Q: The target is a SWIM-type domain-containing protein from Candidatus Bathyarchaeota: MSLDRMVEKARRLLESGRVERVDEEHYNVIGDHGTYTVGRTYEGKVTCNCPGFMSKGRCSHSAAIIILTQTSRPQRVKRKGRG

The starting binder is a nanobody: QVQLVETGGGLVQPGGSLRLSCTASGFTISLAIMRWVRQAPGKGLEWLSGINLIIRTTTYADSVKGRFTISRDNAKNTLYLQMNSLQPDDTAVYFCAASRFYFGPGGGQGYLFSYWGQGTQVTVSS

Computed backbone of the complex, before any changes:
Amino acid sequence: MSLDRMVEKARRLLESGRVERVDEEHYNVIGDHGTYTVGRTYEGKVTCNCPGFMSKGRCSHSAAIIILTQTSRPQRVKRKGRG
Amino acid sequence: QVQLVETGGGLVQPGGSLRLSCTASGFTISLAIMRWVRQAPGKGLEWLSGINLIIRTTTYADSVKGRFTISRDNAKNTLYLQMNSLQPDDTAVYFCAASRFYFGPGGGQGYLFSYWGQGTQVTVSS
């Protein structure tokens, strides 16, 4: 699955109300094939217990939580070097 | 090639208004986080406003809240910053910046400030 398609699926999950916050670090996500737990590790990495994440390290469920929790206000403003 | 181009800067008197535009090419802004940032003479970068277009949230720095409004036109792939009640302290180069979602090698994930425009000068002076 391409990244753009994964982001689009994540958007649909968010818009359809399939994401429920359980606590500060855990979410339930109702996917097409079941409900999955998405969590955030101590180091800040978002993880999911779905087969896709367990095999490939990425999925639309984890993407949805990354998108949902990313603020538009950055903690620090930096400009990466590009020409 | 991803490119951001800011326009709309210029000279304005105190109390005046300007609308900045940022036109993106090479990606669709509707799936990104977009931000406005400025750099006053001799100063560091100051974040002003941001919009997460996927979840439709906007945020503002306290220094511009109530005076500046971020918006977009997806059909034109363009981000806007409406700036009202401008004062000399608002004099700066104004940049737009875009962050796209990624999963990277080694389990990297999230958003970065990956793309920046060249900036547009705003000068507020009598």
């Amino acid at each position: 699955m391409s990244l753009d398609r994964m982001v689009e699926k994540a958007r649909r999950l968010l818009e359809s109300g399939r994401v429920e916050r359980v606590d500060e670090e855990h979410y339930n996500v109702i996917g097409d094939h079941g409900t999955y737990t998405v969590g955030r590790t101590y180091e800040g990495k978002v993880t999911c217990n779905c087969p896709g994440f367990m095999s490939k390290g990425r999925c639309s469920h984890s993407a949805a939580i990354i998108i949902l929790t990313q603020t538009s206000r950055p903690q620090r403003v930096k400009r990466k070097g590009r020409g | 090639q991803v490119q951001l181009v800011e326009t709309g800067g210029g000279l304005v008197q105190p109390g005046g208004s300007l609308r900045l535009s940022c036109t993106a090419s090479g990606f669709t802004i509707s799936l990104a986080i977009m931000r406005w940032v400025r750099q006053a003479p001799g100063k560091g970068l100051e974040w002003l406003s941001g919009i997460n277009l996927i979840i439709r949230t906007t945020t503002y720095a306290d220094s511009v809240k109530g005076r500046f409004t971020i918006s977009r036109d997806n059909a034109k792939n363009t981000l806007y910053l409406q700036m009202n009640s401008l004062q000399p302290d608002d004099t700066a180069v104004y940049f737009c910046a875009a962050s796209r979602f990624y999963f990277g090698p080694g389990g990297g994930q999230g958003y970065l400030f990956s793309y920046w425009g060249q900036g547009t000068q705003v000068t507020v002076s009598s």

Where do they meet?

A: The binder's CDR3 loop lays Phe101, Phe103 and Tyr111 across a hydrophobic helical patch that includes target Leu3, Met6, Val7, Ile66 and Ile67. Binder Arg100 pairs with target Asp4, and binder Gln109 meets a target strand at Lys45 and Val46. All structures and outcomes here are computed, not measured.

Q: Would G50Y/I51L/Y111M outcompete the starting design?

A: No, it is predicted to lose. Binder Gly50 and Ile51 in CDR2 only graze the target, while Tyr111 rests on target Ile66, Ile67 and Gln70. Losing that ring may cost packing, but no reliable complex emerges to show it.

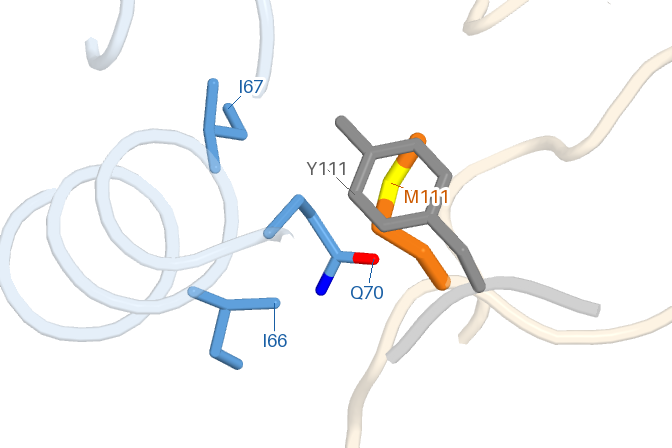
Y111M beside target Ile66, Ile67 and Gln70, with the old side chain gray, the new orange and target residues blue. The close-ups each come from a single predicted structure, whose polar contacts are dashed; only those that persist from model to model count as bonds in the text.

Q: What does Y111F/F113L do to target engagement?

A: The prediction is no real change, so the starting design remains the current lead. Binder Phe111 covers the same target residues as tyrosine, suggesting the hydroxyl is dispensable. Binder Leu113, like phenylalanine, only brushes the target around Lys80.

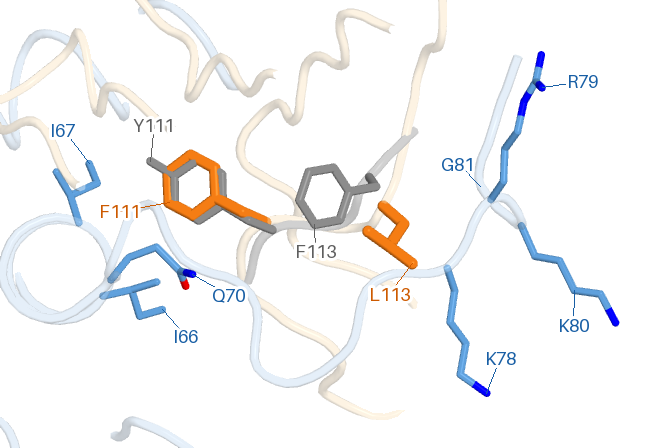
Y111F/F113L with target Ile66, Ile67, Gln70 and Lys80.

Q: Does G50P/G110T/F113W gain or lose affinity?

A: It loses predicted affinity. All three original binder residues make only marginal contact, and the variant cannot be placed with confidence, so contacts do not explain the loss.

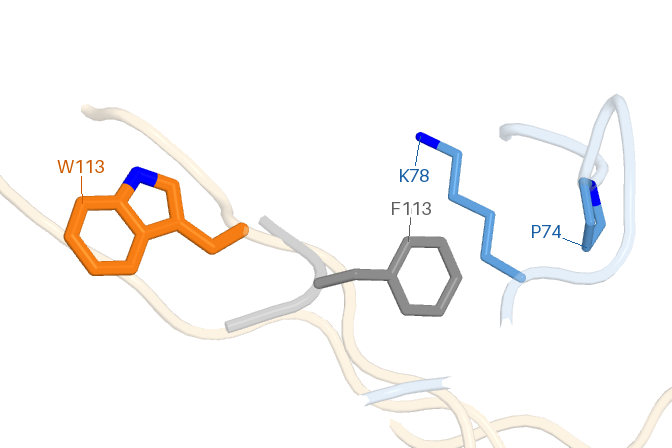
F113W with target Pro74 and Lys78.

Q: Is L31H/F113Y good or bad news for binding?

A: Bad news, as modelled. Binder Leu31 in CDR1 skims target Val7 and Glu8, and binder Phe113 is also peripheral. Both replacements are more polar, but without a dependable structure the cause stays open.

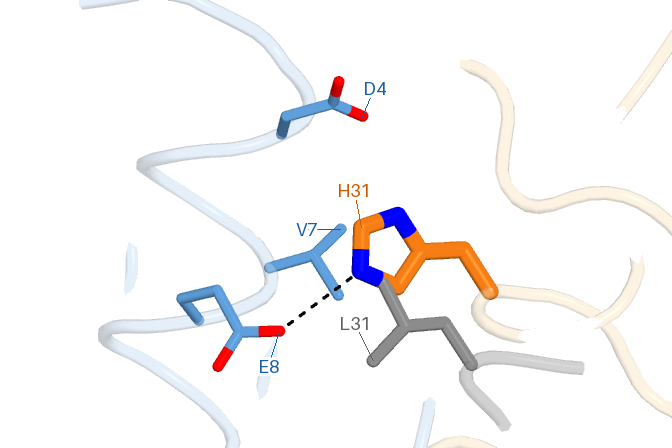
L31H near target Asp4, Val7 and Glu8.

Q: Does L31W/Y115E hold on as well as the current lead?

A: No, it is expected to hold less well. Tryptophan adds bulk near target Val7 and Glu8, while glutamate replaces binder Tyr115, which has no lasting contact. The modelled complex is too uncertain to blame either.

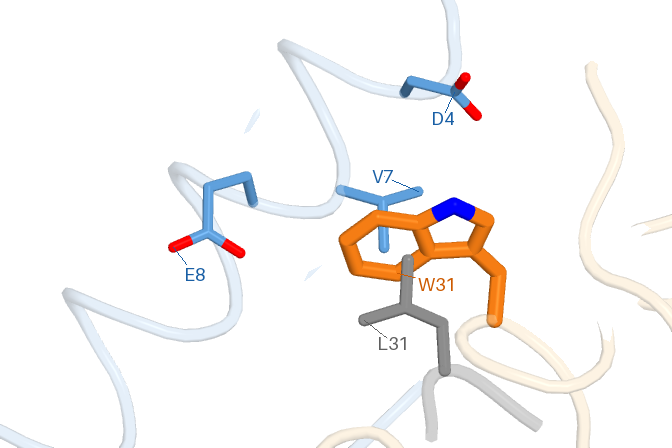
L31W near target Asp4, Val7 and Glu8.

Q: Evaluate G50N/F101Q: better, worse or equivalent?

A: A worse binder by prediction, with no trustworthy placement. Binder Phe101 sits against target Leu3, Val7, Ala63 and Ile66. A polar amide probably suits that greasy surface poorly, though G50N may contribute.

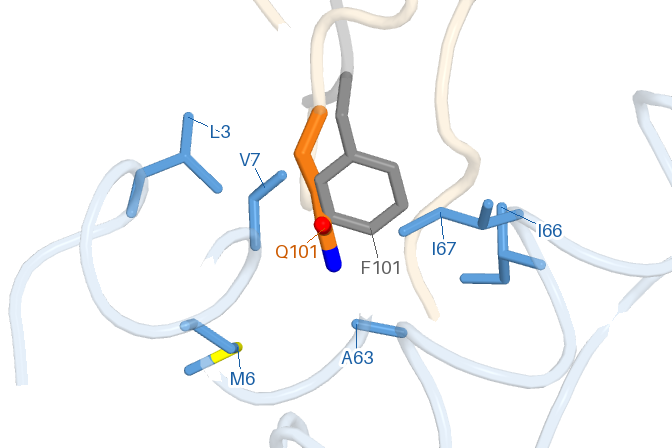
F101Q among target Leu3, Val7, Ala63 and Ile66.

Q: Would R35K/Y102L/Q109N outcompete the current lead?

A: No, it is predicted to lose, and its position is unresolved. Binder Arg35 and Gln109 hydrogen-bond to the target backbone at Ser72 and Val46 respectively, while binder Tyr102 grazes target Leu3. Shorter side chains might disturb those bonds.

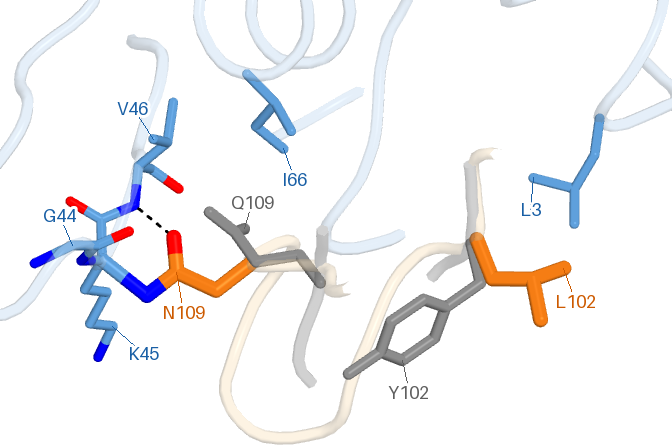
Q109N and Y102L with target Leu3, Lys45 and Val46.

Q: Predict the consequence of I33R/Q109W for engagement.

A: Weaker engagement is expected. Binder Ile33 in CDR1 leans on target Gln70 and Ser72, and binder Gln109 fits against target Lys45, Val46 and Ile66. Larger replacements could crowd both spots, although no credible complex confirms this.

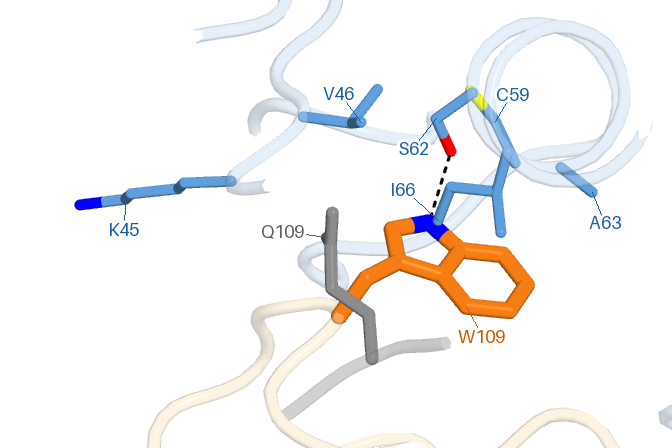
Q109W with target Lys45, Val46 and Ile66.

Q: Does F101L/F103Y/Q109D gain or lose affinity?

A: It gains predicted affinity and becomes the current lead. Binder Tyr103 keeps the ring's packing and adds hydrogen bonds to target Ser62 and the backbone of Cys59 and Ala63. Binder Asp109 trades the bond to target Val46 for salt bridges with Lys45 and Arg82. Binder Leu101 releases target Leu3 but keeps Val7, Ala63 and Ile66. The new polar pairings plausibly help, though no edit is isolated.

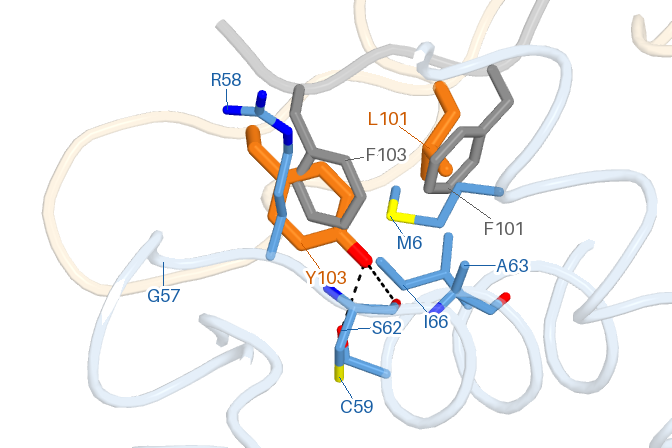
F103Y and F101L with target Cys59, Ser62, Ala63 and Ile66.

Q: Is Y103F/D109V/F113R good or bad news?

A: Bad news for predicted binding, and no convincing complex forms. The binder gives up Tyr103's hydroxyl and Asp109's charge, probably sacrificing their pairings. Arginine also brings positive charge where binder Phe113 now rests on target Arg82.

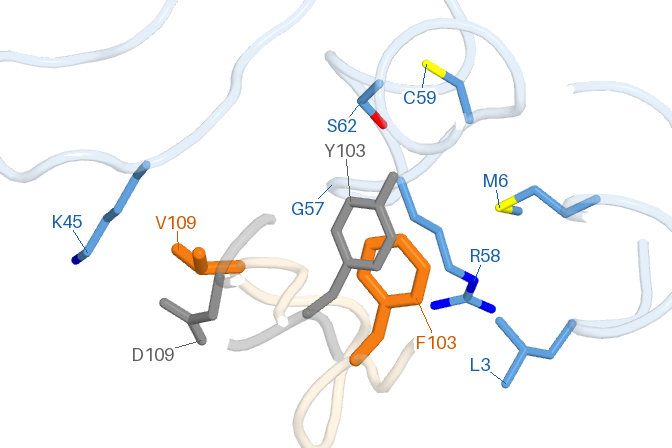
Y103F and D109V with target Lys45, Cys59 and Ser62.

Q: Does L53D/L101V hold on as well as the current lead?

A: Yes, and even better by prediction, so both edits carry forward. The smaller binder Val101 keeps target Val7 and Ile66 but leaves Ala63. Binder position 53 makes no stable contact either way. Binder Thr28 gains hydrogen bonds to target Asp4, and binder Arg100 reaches target Leu3, so valine may let neighboring loops settle closer.

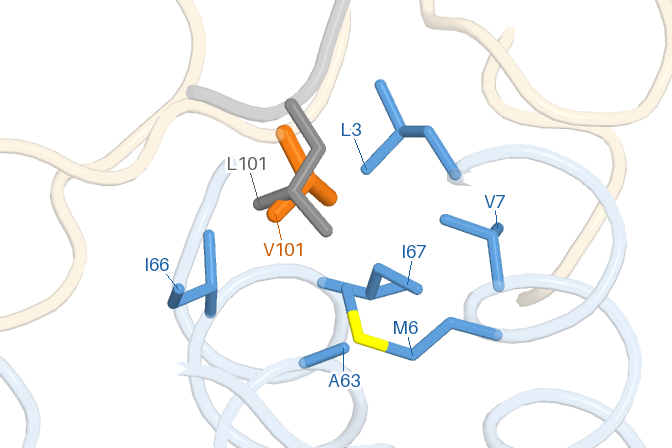
L101V with target Val7, Ala63 and Ile66.

Q: Evaluate T57R/G106E/G107D: better, worse or equivalent?

A: Worse, as computed. Binder Asp107 meets target Phe53, but binder Arg57 and Glu106 find no steady partner. The binder shifts, losing its Thr28 bonds to target Asp4. The glycines, which skim target Lys45 and Thr47, may provide flexibility that CDR3 needs.

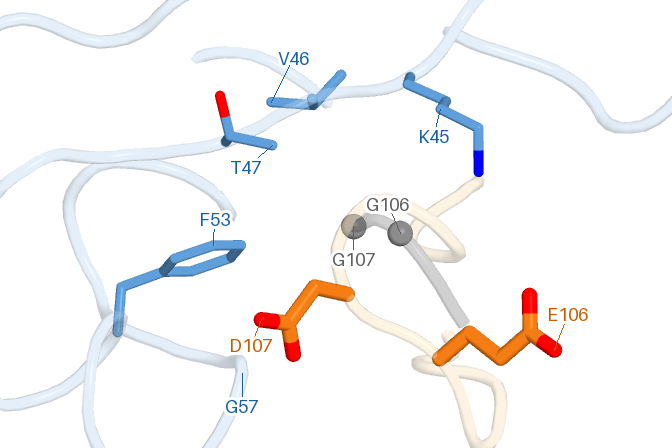
G107D and G106E with target Lys45, Thr47 and Phe53.

Q: Would V101F/Y103F/F113D outcompete the current lead?

A: No, it is predicted to lose heavily, with no reliable arrangement. The binder regains bulk at 101, sheds the hydroxyl that bonds around target Ser62, and acquires charge at peripheral 113. Undoing earlier gains probably explains part of the drop.

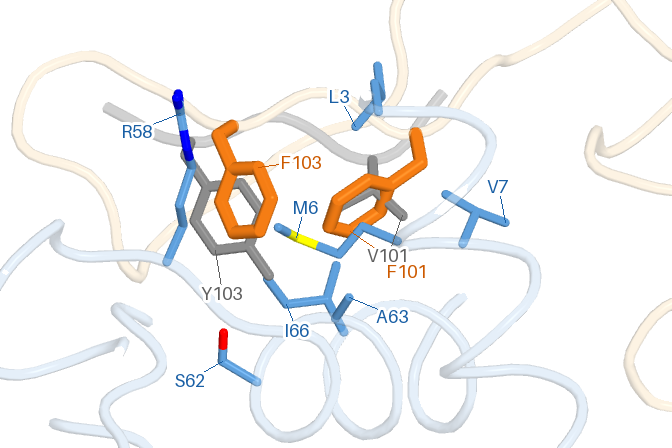
Y103F and V101F with target Val7, Ser62 and Ile66.

Q: What does I51V/D109N do to engagement?

A: Much weaker engagement is predicted. Binder Asn109 bonds to the backbone of target Val46 but loses aspartate's salt bridge to Lys45, and binder Tyr111 slips off target Ile66. Binder position 51 has no persistent contact before or after, making the missing charge the likelier cause.

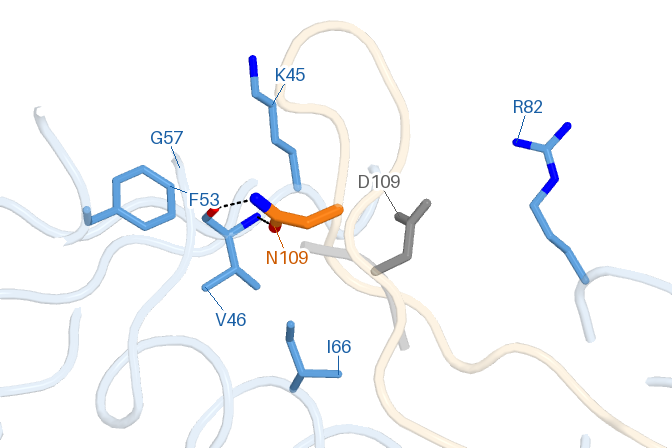
D109N with target Lys45, Val46 and Arg82.

Q: Does G106V/F113D gain or lose affinity?

A: It loses modelled affinity. Binder Asp113 turns a glancing contact into a salt bridge with target Arg73, while binder Val106 merely brushes target Lys56. The binder moves, however, separating its Thr28 from target Asp4 and its Arg100 from target Leu3. The new bridge apparently cannot compensate.

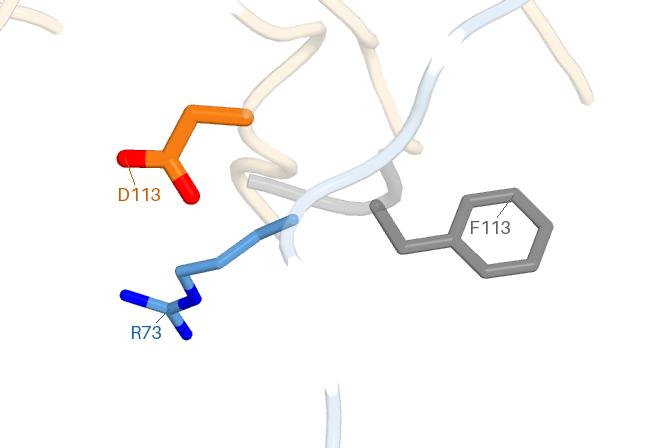
F113D with target Arg73, the old binder overlaid on the new pose.

Q: Is G50S/R100G good or bad news?

A: Very bad news for predicted binding. Glycine removes the binder Arg100 side chain, which pairs with target Asp4 and lies against Leu3, and may also loosen CDR3. The complex is uncertain, though, and G50S could share the blame.

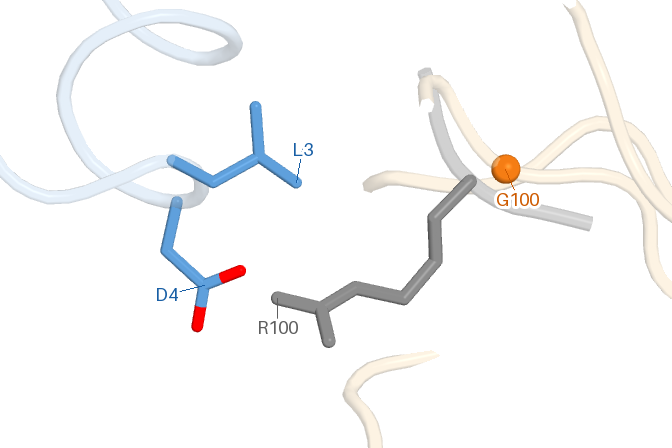
R100G with target Leu3 and Asp4.

Q: Does T58L/L112S hold on as well as the current lead?

A: Yes, it is predicted to hold even better, and both edits stay. Neither original binder residue has a regular contact. Binder Leu58 in CDR2 still has none, and Ser112 only grazes target Gln75, so the contacts leave this gain unexplained.

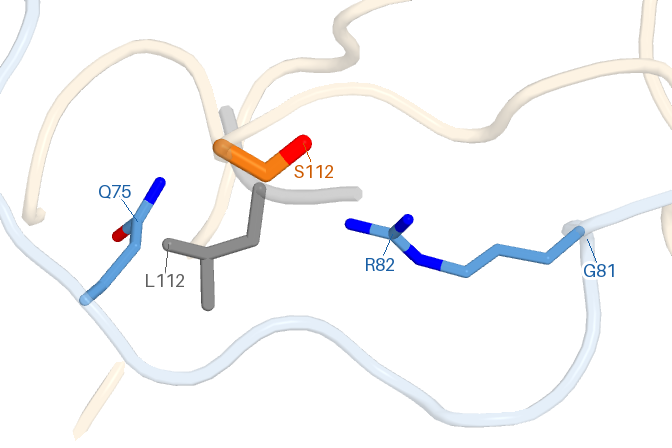
L112S with target Gln75, Gly81 and Arg82.

Q: Which design is best overall?

A: The one carrying L53D/T58L/F101V/F103Y/Q109D/L112S, predicted to bind far better than the start, with moderate confidence in its interface: QVQLVETGGGLVQPGGSLRLSCTASGFTISLAIMRWVRQAPGKGLEWLSGINDIIRTLTYADSVKGRFTISRDNAKNTLYLQMNSLQPDDTAVYFCAASRVYYGPGGGDGYSFSYWGQGTQVTVSS

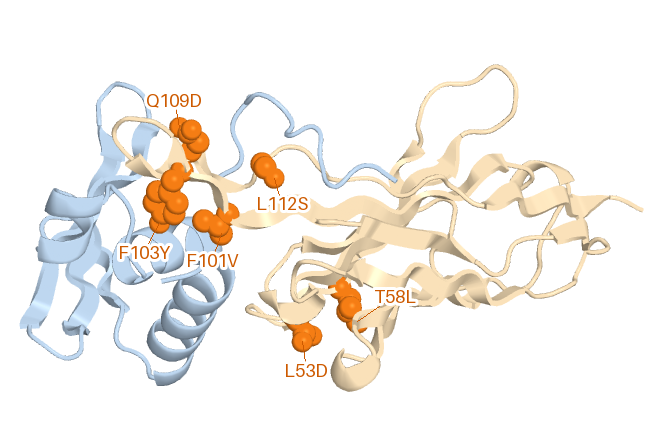
The final complex, with the target pale blue, the binder pale orange and changed side chains as orange spheres.

Q: What does this target want from a binder?

A: The predictions favor a CDR3 that covers the hydrophobic helices and pairs with the charges beside them. That means a compact hydrophobic residue at binder 101 against target Val7 and Ile66, and an aromatic ring at binder 111 over target Ile66 and Ile67. Tyrosine suits binder 103, where it both packs and hydrogen-bonds around target Ser62. Binder Arg100 and Asp109 complement target Asp4 and Lys45 respectively, with binder Thr28 and Leu31 adding support from CDR1.

They disfavor removing those charges or the Tyr103 hydroxyl, making binder 101 polar, and replacing binder Leu31 or the glycines at 50, 106 and 107. Every variant combines edits, so each of these preferences remains an inference.